# Single and combined edits to a nanobody against the copper chaperone CopZ

Target, copper chaperone CopZ from Eubacteriales: MEENQMEKVELHVEGMACGECEAHVNHAVRQLPGIKKVKSSRRKKQTVVEYDPAQVTVGQIRDAVNATGYEVK

Starting nanobody, numbered sequentially along the chain: QVQLQESGGGLVQAGGSLRLSCAASGRTSSIFSMGWFRQAPGTEREFVAAINLFIDRAYYADSVKGRFTISIDKAKNTVYLQMNSLKPEDTAVYYCAAYMLDSSGLPRFYWGQGTQVTVSS

Backbone model:
């Protein structure tokens, strides 16, 4: 039986000063294949992503967030 | 539609310097950030540097801090990567990336074709 295994990763993200910053990160991550959910919180300095590891890697998720200009630690 | 054109790659000896340029053309209003990524054969593409124009902040991968500097000429919509103290492990295809609104007002990534940087020992 082939399973769609979803994994979750929490990224530490700096520079999100407002709600629009959170939306920038969310929109960028959602453009990757295999993303189920993404939620960014500027208060927690955190982006939480549920994803299919067969379609996307954590490295690609980090790169997408960094490409928005919000630094992943 | 936006086109990104990288230039400035080439062959350089270890310890040398190169300056990469990336010019954005077409519809270029509302750029949120521009940056550089690189990919060596057999590896995943990795982040190098970005400048966030919304919060006016530049930042770098740990492997290049102190050696590479990103800058932007907003009048020319051109981002630069000054690469100093180059090492053989910096050898890669370097890609320019931009994060900006599309015609529907949604943020999208745009990528260049890449420019080869080869650092010989």
């Amino acid at each position: 039986m082939e399973e769609n295994q979803m994994e979750k990763v929490e990224l530490h993200v700096e520079g999100m000063a407002c709600g629009e910053c959170e939306a920038h990160v969310n929109h960028a991550v959602r453009q990757l294949p295999g993303i189920k959910k993404v939620k960014s919180s500027r208060r927690k300095k955190q982006t939480v992503v549920e994803y299919d590891p067969a379609q996307v890697t954590v490295g690609q998720i980090r790169d997408a967030v960094n490409a928005t200009g919000y630094e992943v630690k | 539609q936006v086109q990104l054109q990288e230039s400035g790659g080439g062959l350089v000896q270890a310890g040398g310097s190169l300056r990469l340029s990336c010019a954005a053309s077409g519809r270029t209003s509302s750029i949120f950030s521009m940056g550089w990524f690189r990919q060596a054969p057999g590896t995943e593409r990795e982040f190098v540097a970005a400048i966030n124009l919304f919060i006016d902040r530049a930042y770098y991968a740990d492997s290049v801090k102190g050696r590479f500097t990103i800058s932007i000429d907003k009048a020319k919509n051109t981002v630069y990567l000054q690469m100093n103290s180059l090492k053989p492990e910096d050898t890669a295809v370097y890609y320019c990336a931009a994060y900006m609104l599309d015609s529907s007002g949604l943020p999208r990534f745009y990528w260049g074709q890449g420019t080869q940087v080869t650092v010989s020992s």

The structures and binding effects described here were all computed; none was measured in a laboratory.

## Y99W + P107T

Both edits fell in CDR3 of the starting design, the first running best. The side chain of binder Tyr99 hydrogen-bonded to the target backbone at His24 and Ala28 and packed against Ala28 and Thr68. Binder Pro107 sat against target His27, while its own backbone hydrogen-bonded to Gln31.

Y99W + P107T on the target: probable impairment, by prediction. The starting design remained the running best. The model gave no trustworthy placement for the new side chains, so no replacement contacts can be described. The larger Trp may have fitted poorly where Tyr had been, but the two edits were not separated.

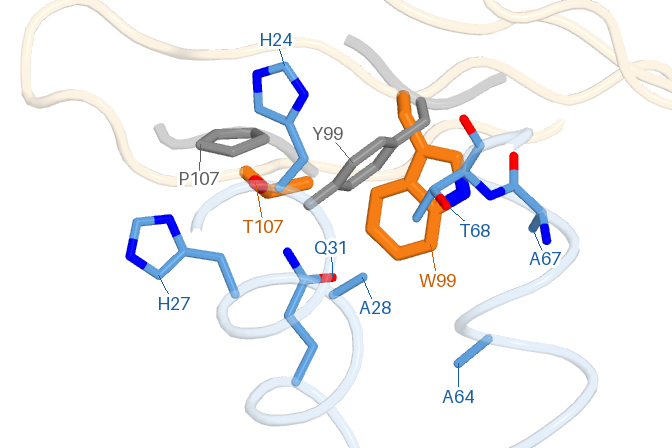
Close-up of Y99W + P107T, with the old side chains in gray, the new ones in orange and target residues His24, His27, Ala28, Gln31, Ala64, Ala67 and Thr68 in blue. Here and below, any dashes link polar atoms that lie close in one sampled model; the text goes by what most predictions agree on, which may be fewer bonds.

## Y59L + P107M + F109I

This candidate changed one CDR2 residue and two in CDR3. Tyr59 hydrogen-bonded through its side chain to the target backbone at Asn66 and Tyr70, and packed on Gly69, Tyr70 and Glu71. Pro107 had the contacts already described, and Phe109 lay against Ala28, Ala64 and Ala67.

Against the target, the Y59L + P107M + F109I variant was predicted to perform better than the running best, and it replaced it. Leu59 kept only Gly69, Met107 made slight contact with Gln31, and Ile109 held Ala64 and Ala67. Elsewhere, binder Phe32 reached Tyr70, Phe47 reached Glu71, and Glu44 formed a salt bridge with target Arg62. That new charge pair may have offset the lost hydrogen bonds, though the credit cannot be divided among the edits.

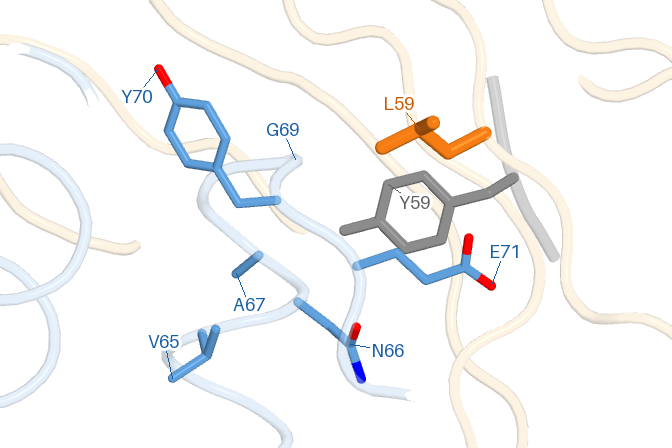
Close-up of Y59L, with target residues Val65, Asn66, Ala67, Gly69, Tyr70 and Glu71.

## N52V

Asn52, in CDR2, hydrogen-bonded through its side chain to the target backbone at Thr68 and Gly69 and packed on Gly69 and Tyr70. The edit replaced it with a nonpolar residue of similar size.

N52V / the target: strongly unfavorable, as modelled. The edit was not carried forward. No reliable pose emerged for Val52. The likely reason is polarity: Val cannot form the side-chain hydrogen bonds that Asn supplied.

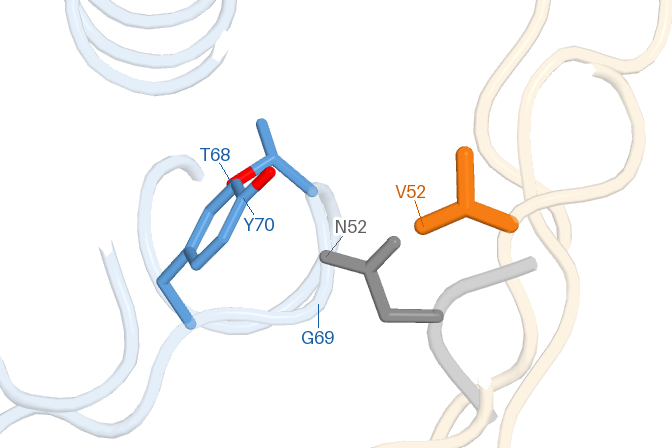
Close-up of N52V, with target residues Thr68, Gly69 and Tyr70.

## I55V + M107L

Ile55, in CDR2, packed on target Gly15 and Tyr70. Met107, in CDR3, only grazed Gln31. Both edits exchanged one hydrophobic side chain for another.

Assessed I55V + M107L; the binder was expected to underperform the running best, which therefore stood. Val55 retained only a marginal touch on Gly15. Leu107, by contrast, packed on His27, Ala28 and Gln31, and Phe47 and Ala50 both gained Ala67, with Phe47 also meeting Asp63. Phe32 lost Tyr70, and Phe37 lost Asp63 and Asn66. The shorter Val may have given up useful packing, but the mixed contacts do not settle the matter.

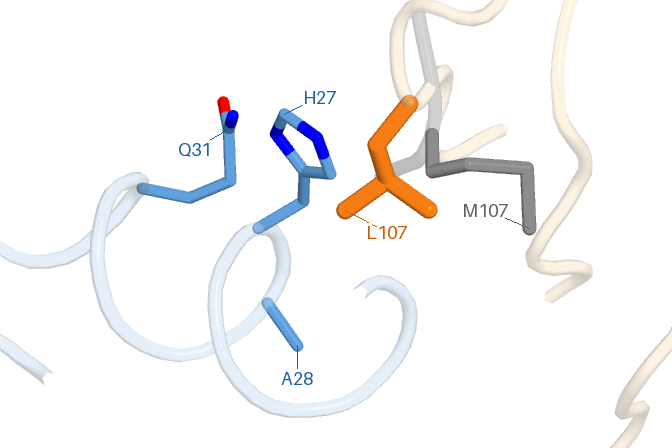
Close-up of M107L, with target residues His27, Ala28 and Gln31.

## S33Y

Ser33 is a small CDR1 residue. Its side chain hydrogen-bonded to the backbone of target Ala67 and packed on Thr68. Tyr keeps a hydroxyl group but places it on a much larger aromatic side chain.

S33Y on the target: probable impairment, and a large one by prediction. The running best was retained. The model could not place Tyr33 with confidence. Size is the plausible problem, since a bulky ring had to enter a site previously occupied by a very small side chain.

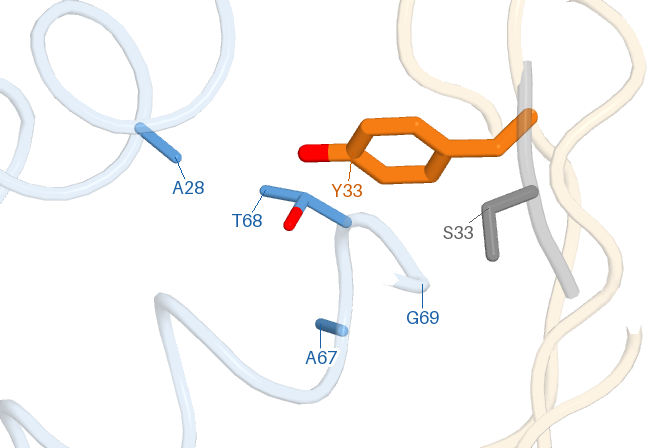
Close-up of S33Y, with target residues Ala28, Ala67, Thr68 and Gly69.

## A50L

Ala50, in CDR2, made only light contact with target Asn66 and Gly69. The edit substituted a larger hydrophobic side chain.

Against the target, the A50L variant was predicted to perform far worse than the running best, and it was set aside. Leu50 had no dependable pose, leaving its contacts unknown. The probable reason is again bulk: the light contact made by Ala suggests a close approach with little room for a longer side chain.

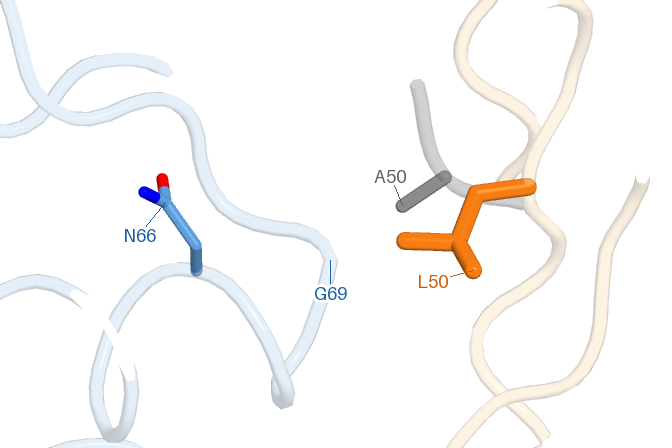
Close-up of A50L, with target residues Asn66 and Gly69.

## S33D + N52S

This pair altered two polar positions, one in CDR1 and one in CDR2. Ser33 hydrogen-bonded to the target backbone at Ala67 and packed on Thr68. Asn52 hydrogen-bonded to the backbone at Thr68 and Gly69, with packing on Gly69 and Tyr70.

S33D + N52S / the target: strongly unfavorable in the computed comparison. Neither edit was kept. The pose was too uncertain to assign contacts to Asp33 or Ser52. Asp brought a negative charge and Ser a shorter side chain, and either change could have disturbed the hydrogen bonding; the pair does not show which mattered.

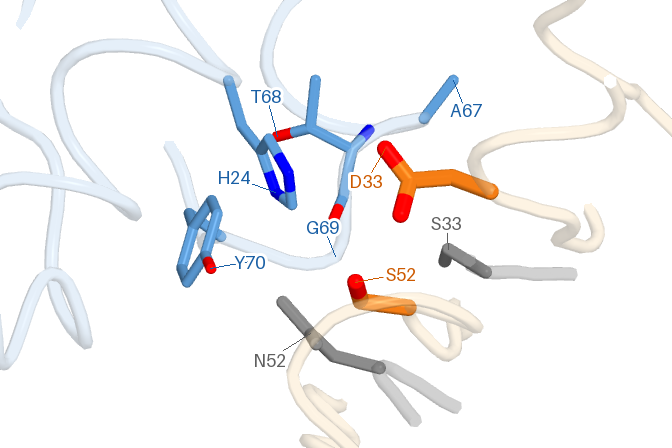
Close-up of N52S + S33D, with target residues His24, Ala67, Thr68, Gly69 and Tyr70.

## I55N + Y99T

Ile55 packed on Gly15 and Tyr70 from CDR2. Tyr99, in CDR3, hydrogen-bonded to the target backbone at His24 and Ala28 and packed on Ala28 and Thr68. The candidate put a polar residue at the first position and a much smaller one at the second.

Assessed I55N + Y99T; the binder was predicted to underperform the running best, which was left unchanged. Asn55 had only a faint contact with Tyr70, and Thr99 only faint ones with Ala67 and Thr68. Met107 gained Ala28, and the backbone of Ile109 gained a hydrogen bond to Gln31. However, the Glu44–Arg62 salt bridge disappeared, as did Phe47's packing on Glu71 and Asn52's hydrogen bond at Gly69, while binder Asp62 came near the like-charged Glu71. Loss of hydrophobic and aromatic surface is a likely contributor.

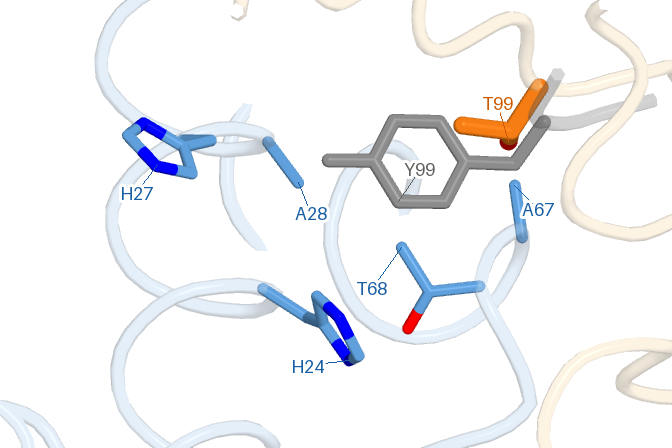
Close-up of Y99T, with target residues His24, His27, Ala28, Ala67 and Thr68.

## F54I + I55R + Y99H

Phe54, in CDR2, packed on target Cys18, Glu20, Cys21 and His24. Its neighbor Ile55 packed on Gly15 and Tyr70, and Tyr99 made its CDR3 contacts with His24, Ala28 and Thr68. All three were edited together.

F54I + I55R + Y99H on the target: probable impairment, predicted to be large. The previous running best was kept. None of the three new side chains could be placed reliably. Replacing hydrophobic Ile55 with charged Arg is one plausible cause, but the combination hides each edit's share.

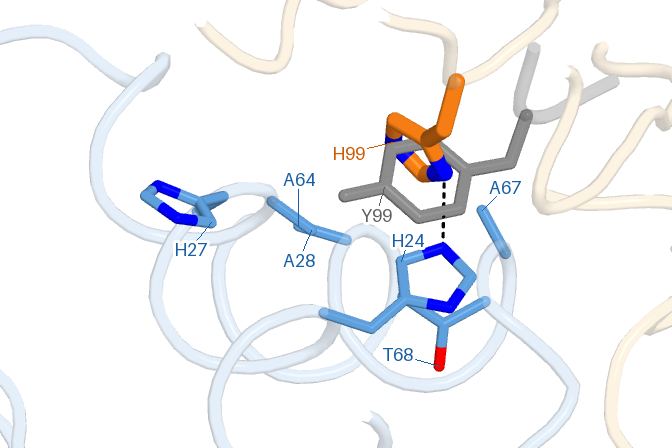
Close-up of Y99H, with target residues His24, His27, Ala28, Ala64, Ala67 and Thr68.

## N52V + I109W

The N52V edit returned here beside a CDR3 edit. Asn52 supplied side-chain hydrogen bonds to the backbone of Thr68 and Gly69, and Ile109 packed on Ala64 and Ala67.

Against the target, the N52V + I109W variant was modelled as performing far worse than the running best, so neither edit entered the design. No credible pose was available for Val52 or Trp109. The loss of Asn52's polar group is a sufficient explanation, given the earlier result for N52V alone; the effect of Trp109 remains unresolved.

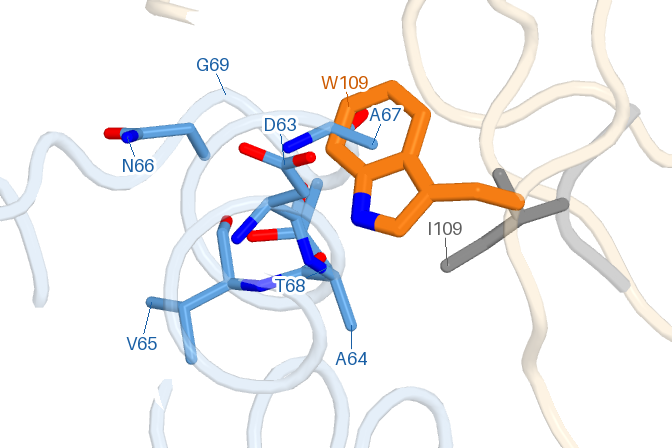
Close-up of I109W, with the variant laid onto the earlier design's pose and target residues Asp63, Ala64, Val65, Asn66, Ala67, Thr68 and Gly69.

## F54I + Y99F + L106M

Phe54 packed on Cys18, Glu20, Cys21 and His24. Tyr99 hydrogen-bonded to the backbone at His24 and Ala28 and packed on Ala28 and Thr68. Leu106, in CDR3, had no lasting contact with the target.

F54I + Y99F + L106M / the target: unfavorable, by prediction. The running best carried on without these edits. The binder shifted in its pose. Ile54 retained only His24, Phe99 packed on Ala67 instead, and Met106 still had no steady contact. Ser33 gained a hydrogen bond to the backbone of Thr68, and Phe47 gained Asp63 and Ala67, while Phe32 lost Tyr70 and Phe37 lost Asp63 and Asn66. Phe99 lacks the hydroxyl of Tyr, which probably accounts for its missing hydrogen bonds, if not for the whole result.

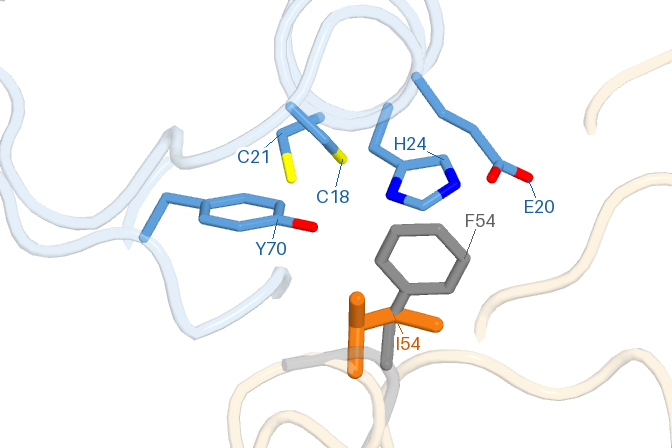
Close-up of F54I, with target residues Cys18, Glu20, Cys21, His24 and Tyr70.

## F32R + L59P

Phe32, in CDR1, packed on target His24 and Tyr70. Leu59, in CDR2, packed on Gly69. The edits introduced a positive charge at one position and a rigid residue at the other.

Assessed F32R + L59P; the binder was expected to underperform the running best, and both edits were dropped. The pose moved. Arg32 had only weak contact with His24 and Tyr70, whereas Pro59 packed on Asn66, Gly69 and Glu71. Phe47 gained packing on Asp63 and Ala67 and a hydrogen bond from its backbone to Asp63. Phe37 lost Asp63 and Asn66, and the Glu44–Arg62 salt bridge was lost. Exchanging an aromatic ring for a charged chain at position 32 may have weakened the packing there.

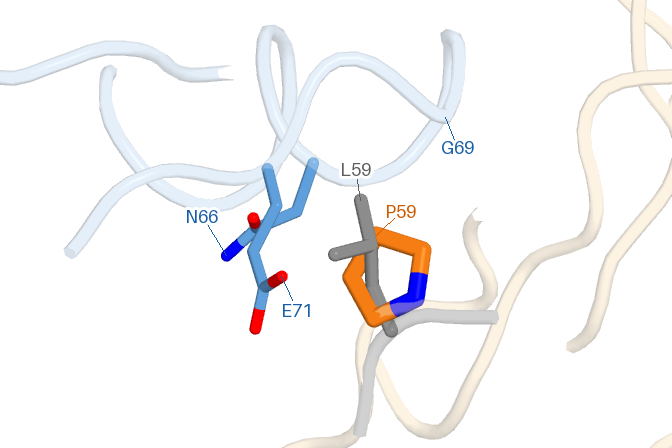
Close-up of L59P, with the old binder laid onto the new pose and target residues Asn66, Gly69 and Glu71.

## F32Y + S33N + I109T

Two adjacent CDR1 residues and one CDR3 residue changed. Phe32 packed on His24 and Tyr70, Ser33 hydrogen-bonded to the backbone of Ala67 and packed on Thr68, and Ile109 packed on Ala64 and Ala67.

F32Y + S33N + I109T on the target: probable impairment, according to the model. The running best was not replaced. Tyr32 kept His24 but lost Tyr70. Asn33 hydrogen-bonded to the backbone at both Ala67 and Thr68, still packing on Thr68. Thr109 no longer packed on the two alanines and made slight contact with Gln31, and the Glu44–Arg62 salt bridge was gone. The smaller, more polar Thr probably filled the hydrophobic site less well than Ile, though the edits were not isolated.

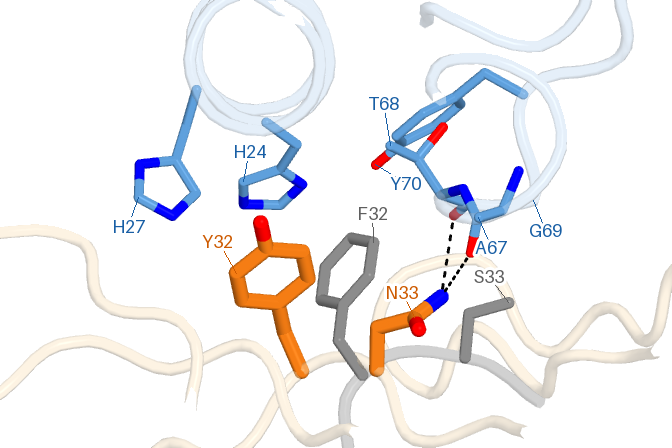
Close-up of S33N + F32Y, with target residues His24, His27, Ala67, Thr68, Gly69 and Tyr70.

## S33T + L59F

Ser33 again began with its hydrogen bond to the backbone of Ala67 and its packing on Thr68. Leu59 packed on Gly69. Thr retains the hydroxyl of Ser and adds a methyl group, while Phe brings an aromatic ring to position 59.

Against the target, the S33T + L59F variant was predicted to perform better than the running best and took its place. Thr33 hydrogen-bonded to the backbone of Thr68 and packed on Thr68 and Gly69. Phe59 covered Gly69 and Glu71, and Tyr99 added packing on His24. Some contacts were lost: Phe47 with Glu71, and Asn52 with the Thr68 backbone and Tyr70. The added hydrophobic surface at both positions may explain the gain, with no way to apportion it.

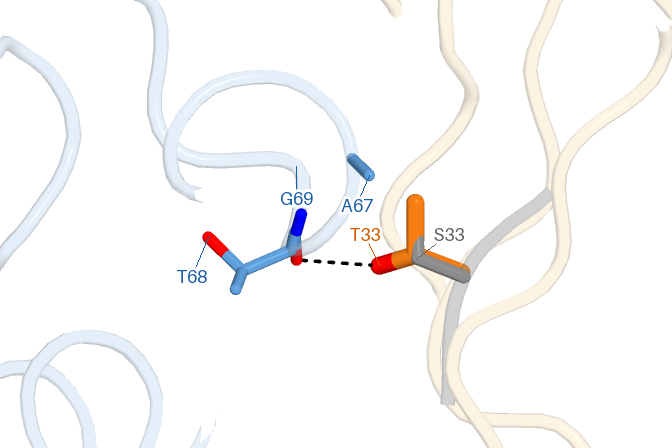
Close-up of S33T, with target residues Ala67, Thr68 and Gly69.

## A50T

Ala50 now touched target Asn66 lightly. The edit added a hydroxyl and a methyl group at this CDR2 position.

A50T / the target: strongly unfavorable, as computed. The edit was rejected. Thr50 had no confidently predicted arrangement. As with Leu at this position, the extra size is the most likely difficulty.

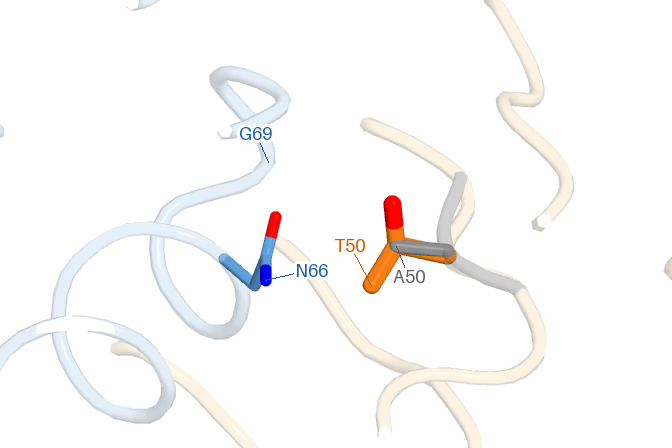
Close-up of A50T, with the variant laid onto the earlier design's pose and target residues Asn66 and Gly69.

## F54M + F59L + Y99N

This candidate replaced three aromatic residues. Phe54 packed on Cys18, Glu20, Cys21 and His24, and Phe59 on Gly69 and Glu71. Tyr99 hydrogen-bonded to the backbone of His24 and packed on His24, Ala28 and Thr68.

Assessed F54M + F59L + Y99N; the binder was predicted to underperform the running best by a wide margin. The three aromatic residues therefore stayed in the design. The new side chains had no dependable positions. Losing three rings at once plausibly removed much of the packing, but their separate contributions are unknown.

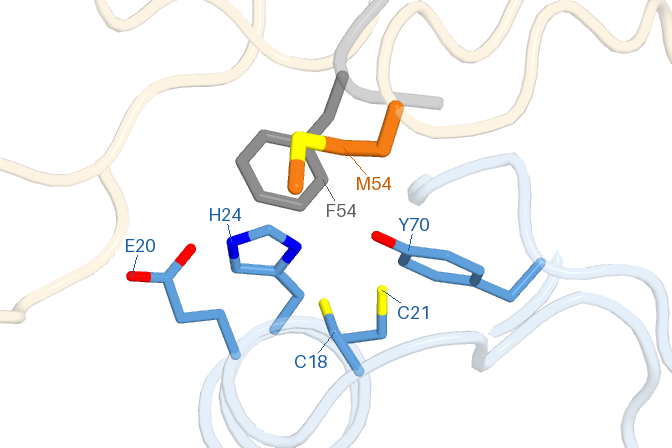
Close-up of F54M, with target residues Cys18, Glu20, Cys21, His24 and Tyr70.

## M107F

Met107, in CDR3, contributed a hydrogen bond from its backbone to target Gln31. The single edit exchanged its flexible side chain for an aromatic one.

M107F on the target: probable improvement, by prediction. Phe107 was carried forward in a new running best. Its ring packed on His24, and its backbone hydrogen-bonded to His27 and Gln31. Tyr99 now hydrogen-bonded to the His24 side chain, giving up its bond to the His24 backbone and its packing on Ala28, and Phe54 lost His24. An aromatic ring beside the aromatic side chain of His24 is a plausible source of the gain.

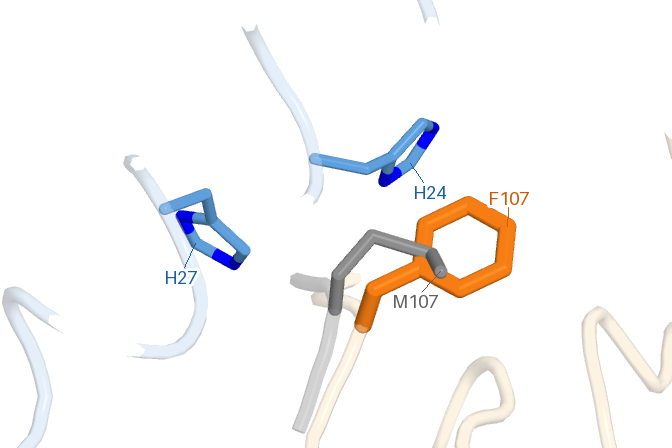
Close-up of M107F, with target residues His24 and His27.

## S103E + R108M

Both edits lay in CDR3, near the edge of the interface. Ser103 had no steady target contact, and Arg108 came only marginally close to Gln31. The first edit added a negative charge, and the second removed a positive one.

Against the target, the S103E + R108M variant was modelled as performing worse than the running best, which continued unchanged. Neither new side chain made a steady contact, yet the pose shifted. Phe47 gained Ala67, and Asn52 gained hydrogen bonds to the Thr68 backbone and the Tyr70 side chain. Phe32 lost Tyr70, Thr33 lost Gly69, and Phe37 lost Asp63. These contacts do not explain the result clearly.

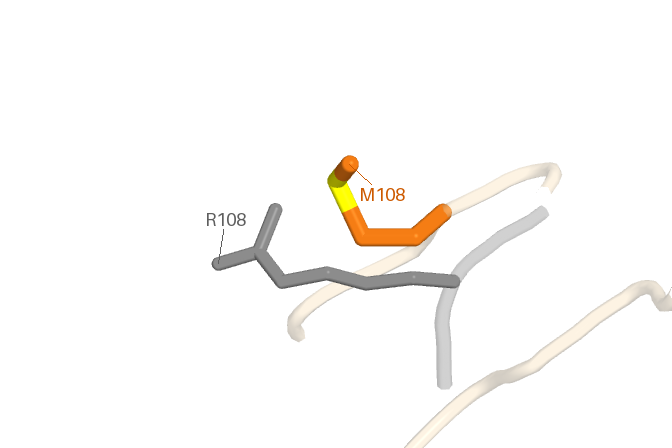
Close-up of R108M, with the old binder laid onto the new pose and no target residue close enough to be drawn.

## A50T, second test

The same edit was applied again, now with Phe107 present. Ala50 still made only light contact with Asn66.

A50T / the target: strongly unfavorable, again by prediction. Ala50 was retained. This time Thr50 could be placed: its side chain hydrogen-bonded to the backbone of Ala67 and packed on Ala67. The pose shifted, however. Phe47 gained Ala67 and Asn52 gained hydrogen bonds to the Thr68 backbone and Tyr70, but Phe32 lost Tyr70, Thr33 lost Gly69 and Phe37 lost Asp63. The larger side chain may have secured its own contact at the cost of the surrounding fit.

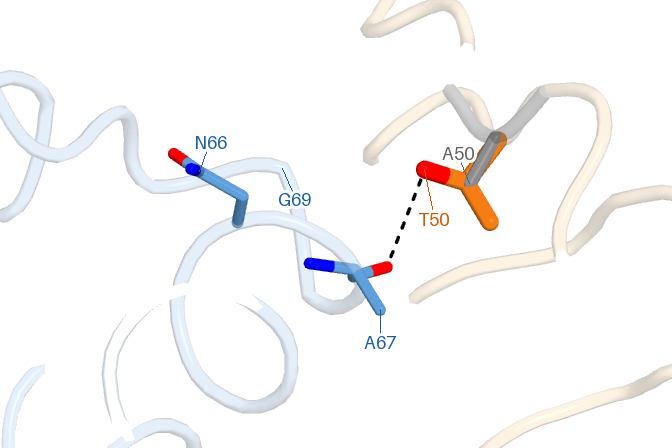
Close-up of A50T, with the old binder laid onto the new pose and target residues Asn66, Ala67 and Gly69.

## Overall best design

The overall best was the candidate established by M107F. Relative to the start it carried S33T, Y59F, P107F and F109I, and it was predicted to bind far better than the starting design.

Final design: QVQLQESGGGLVQAGGSLRLSCAASGRTSSIFTMGWFRQAPGTEREFVAAINLFIDRAFYADSVKGRFTISIDKAKNTVYLQMNSLKPEDTAVYYCAAYMLDSSGLFRIYWGQGTQVTVSS

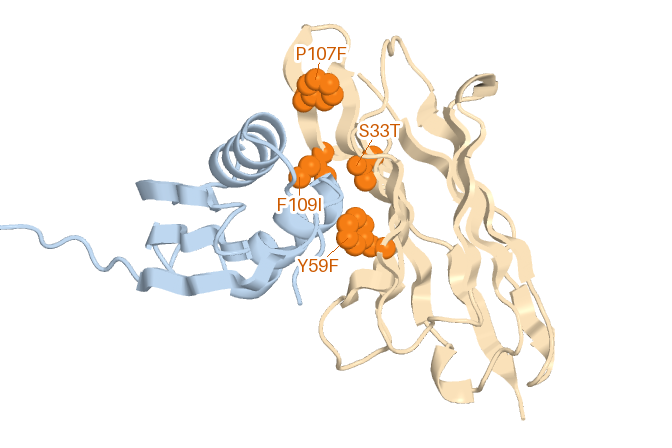
The whole final complex, with the target in pale blue, the binder in pale orange and the side chains that differ from the start as orange spheres.

## What this target wants from a binder

The predictions favor a largely hydrophobic and aromatic binder surface, supported by a few well-placed polar groups. In the final model, binder Phe32, Tyr99 and Phe107 gather around target His24, while Phe54 covers Cys18, Glu20 and Cys21. The clearest support is at position 107, where Phe improved on Met as a single edit.

Position 52 calls for Asn, whose side chain hydrogen-bonds to the target backbone near Gly69. Val failed there alone, and Ser failed in a pair. Position 33 favors a small side chain with a hydroxyl: Thr arrived in a successful pair, whereas Tyr alone was strongly unfavorable. Position 50 should remain Ala, since both Leu and Thr were strongly unfavorable as single edits.

Other preferences are less certain because edits came together. Ile55 seems best left hydrophobic and no smaller, Phe32 and Phe54 best left aromatic, and Tyr99 best left as Tyr. At position 59, Phe belongs to the best design, although Leu also appeared in an earlier improvement. Ile109 suits the surface formed by Ala64 and Ala67, while Trp and Thr appeared only in losing combinations.

Binder Glu44 and Arg45 pair with target Arg62 and Asp63, and keeping those opposite charges is sensible, though neither was tested directly. The main things to avoid are bulk at positions 33 and 50, loss of the polar group at 52, and the assumption that a new contact guarantees a gain: Thr50 made a hydrogen bond and was still predicted to be much worse.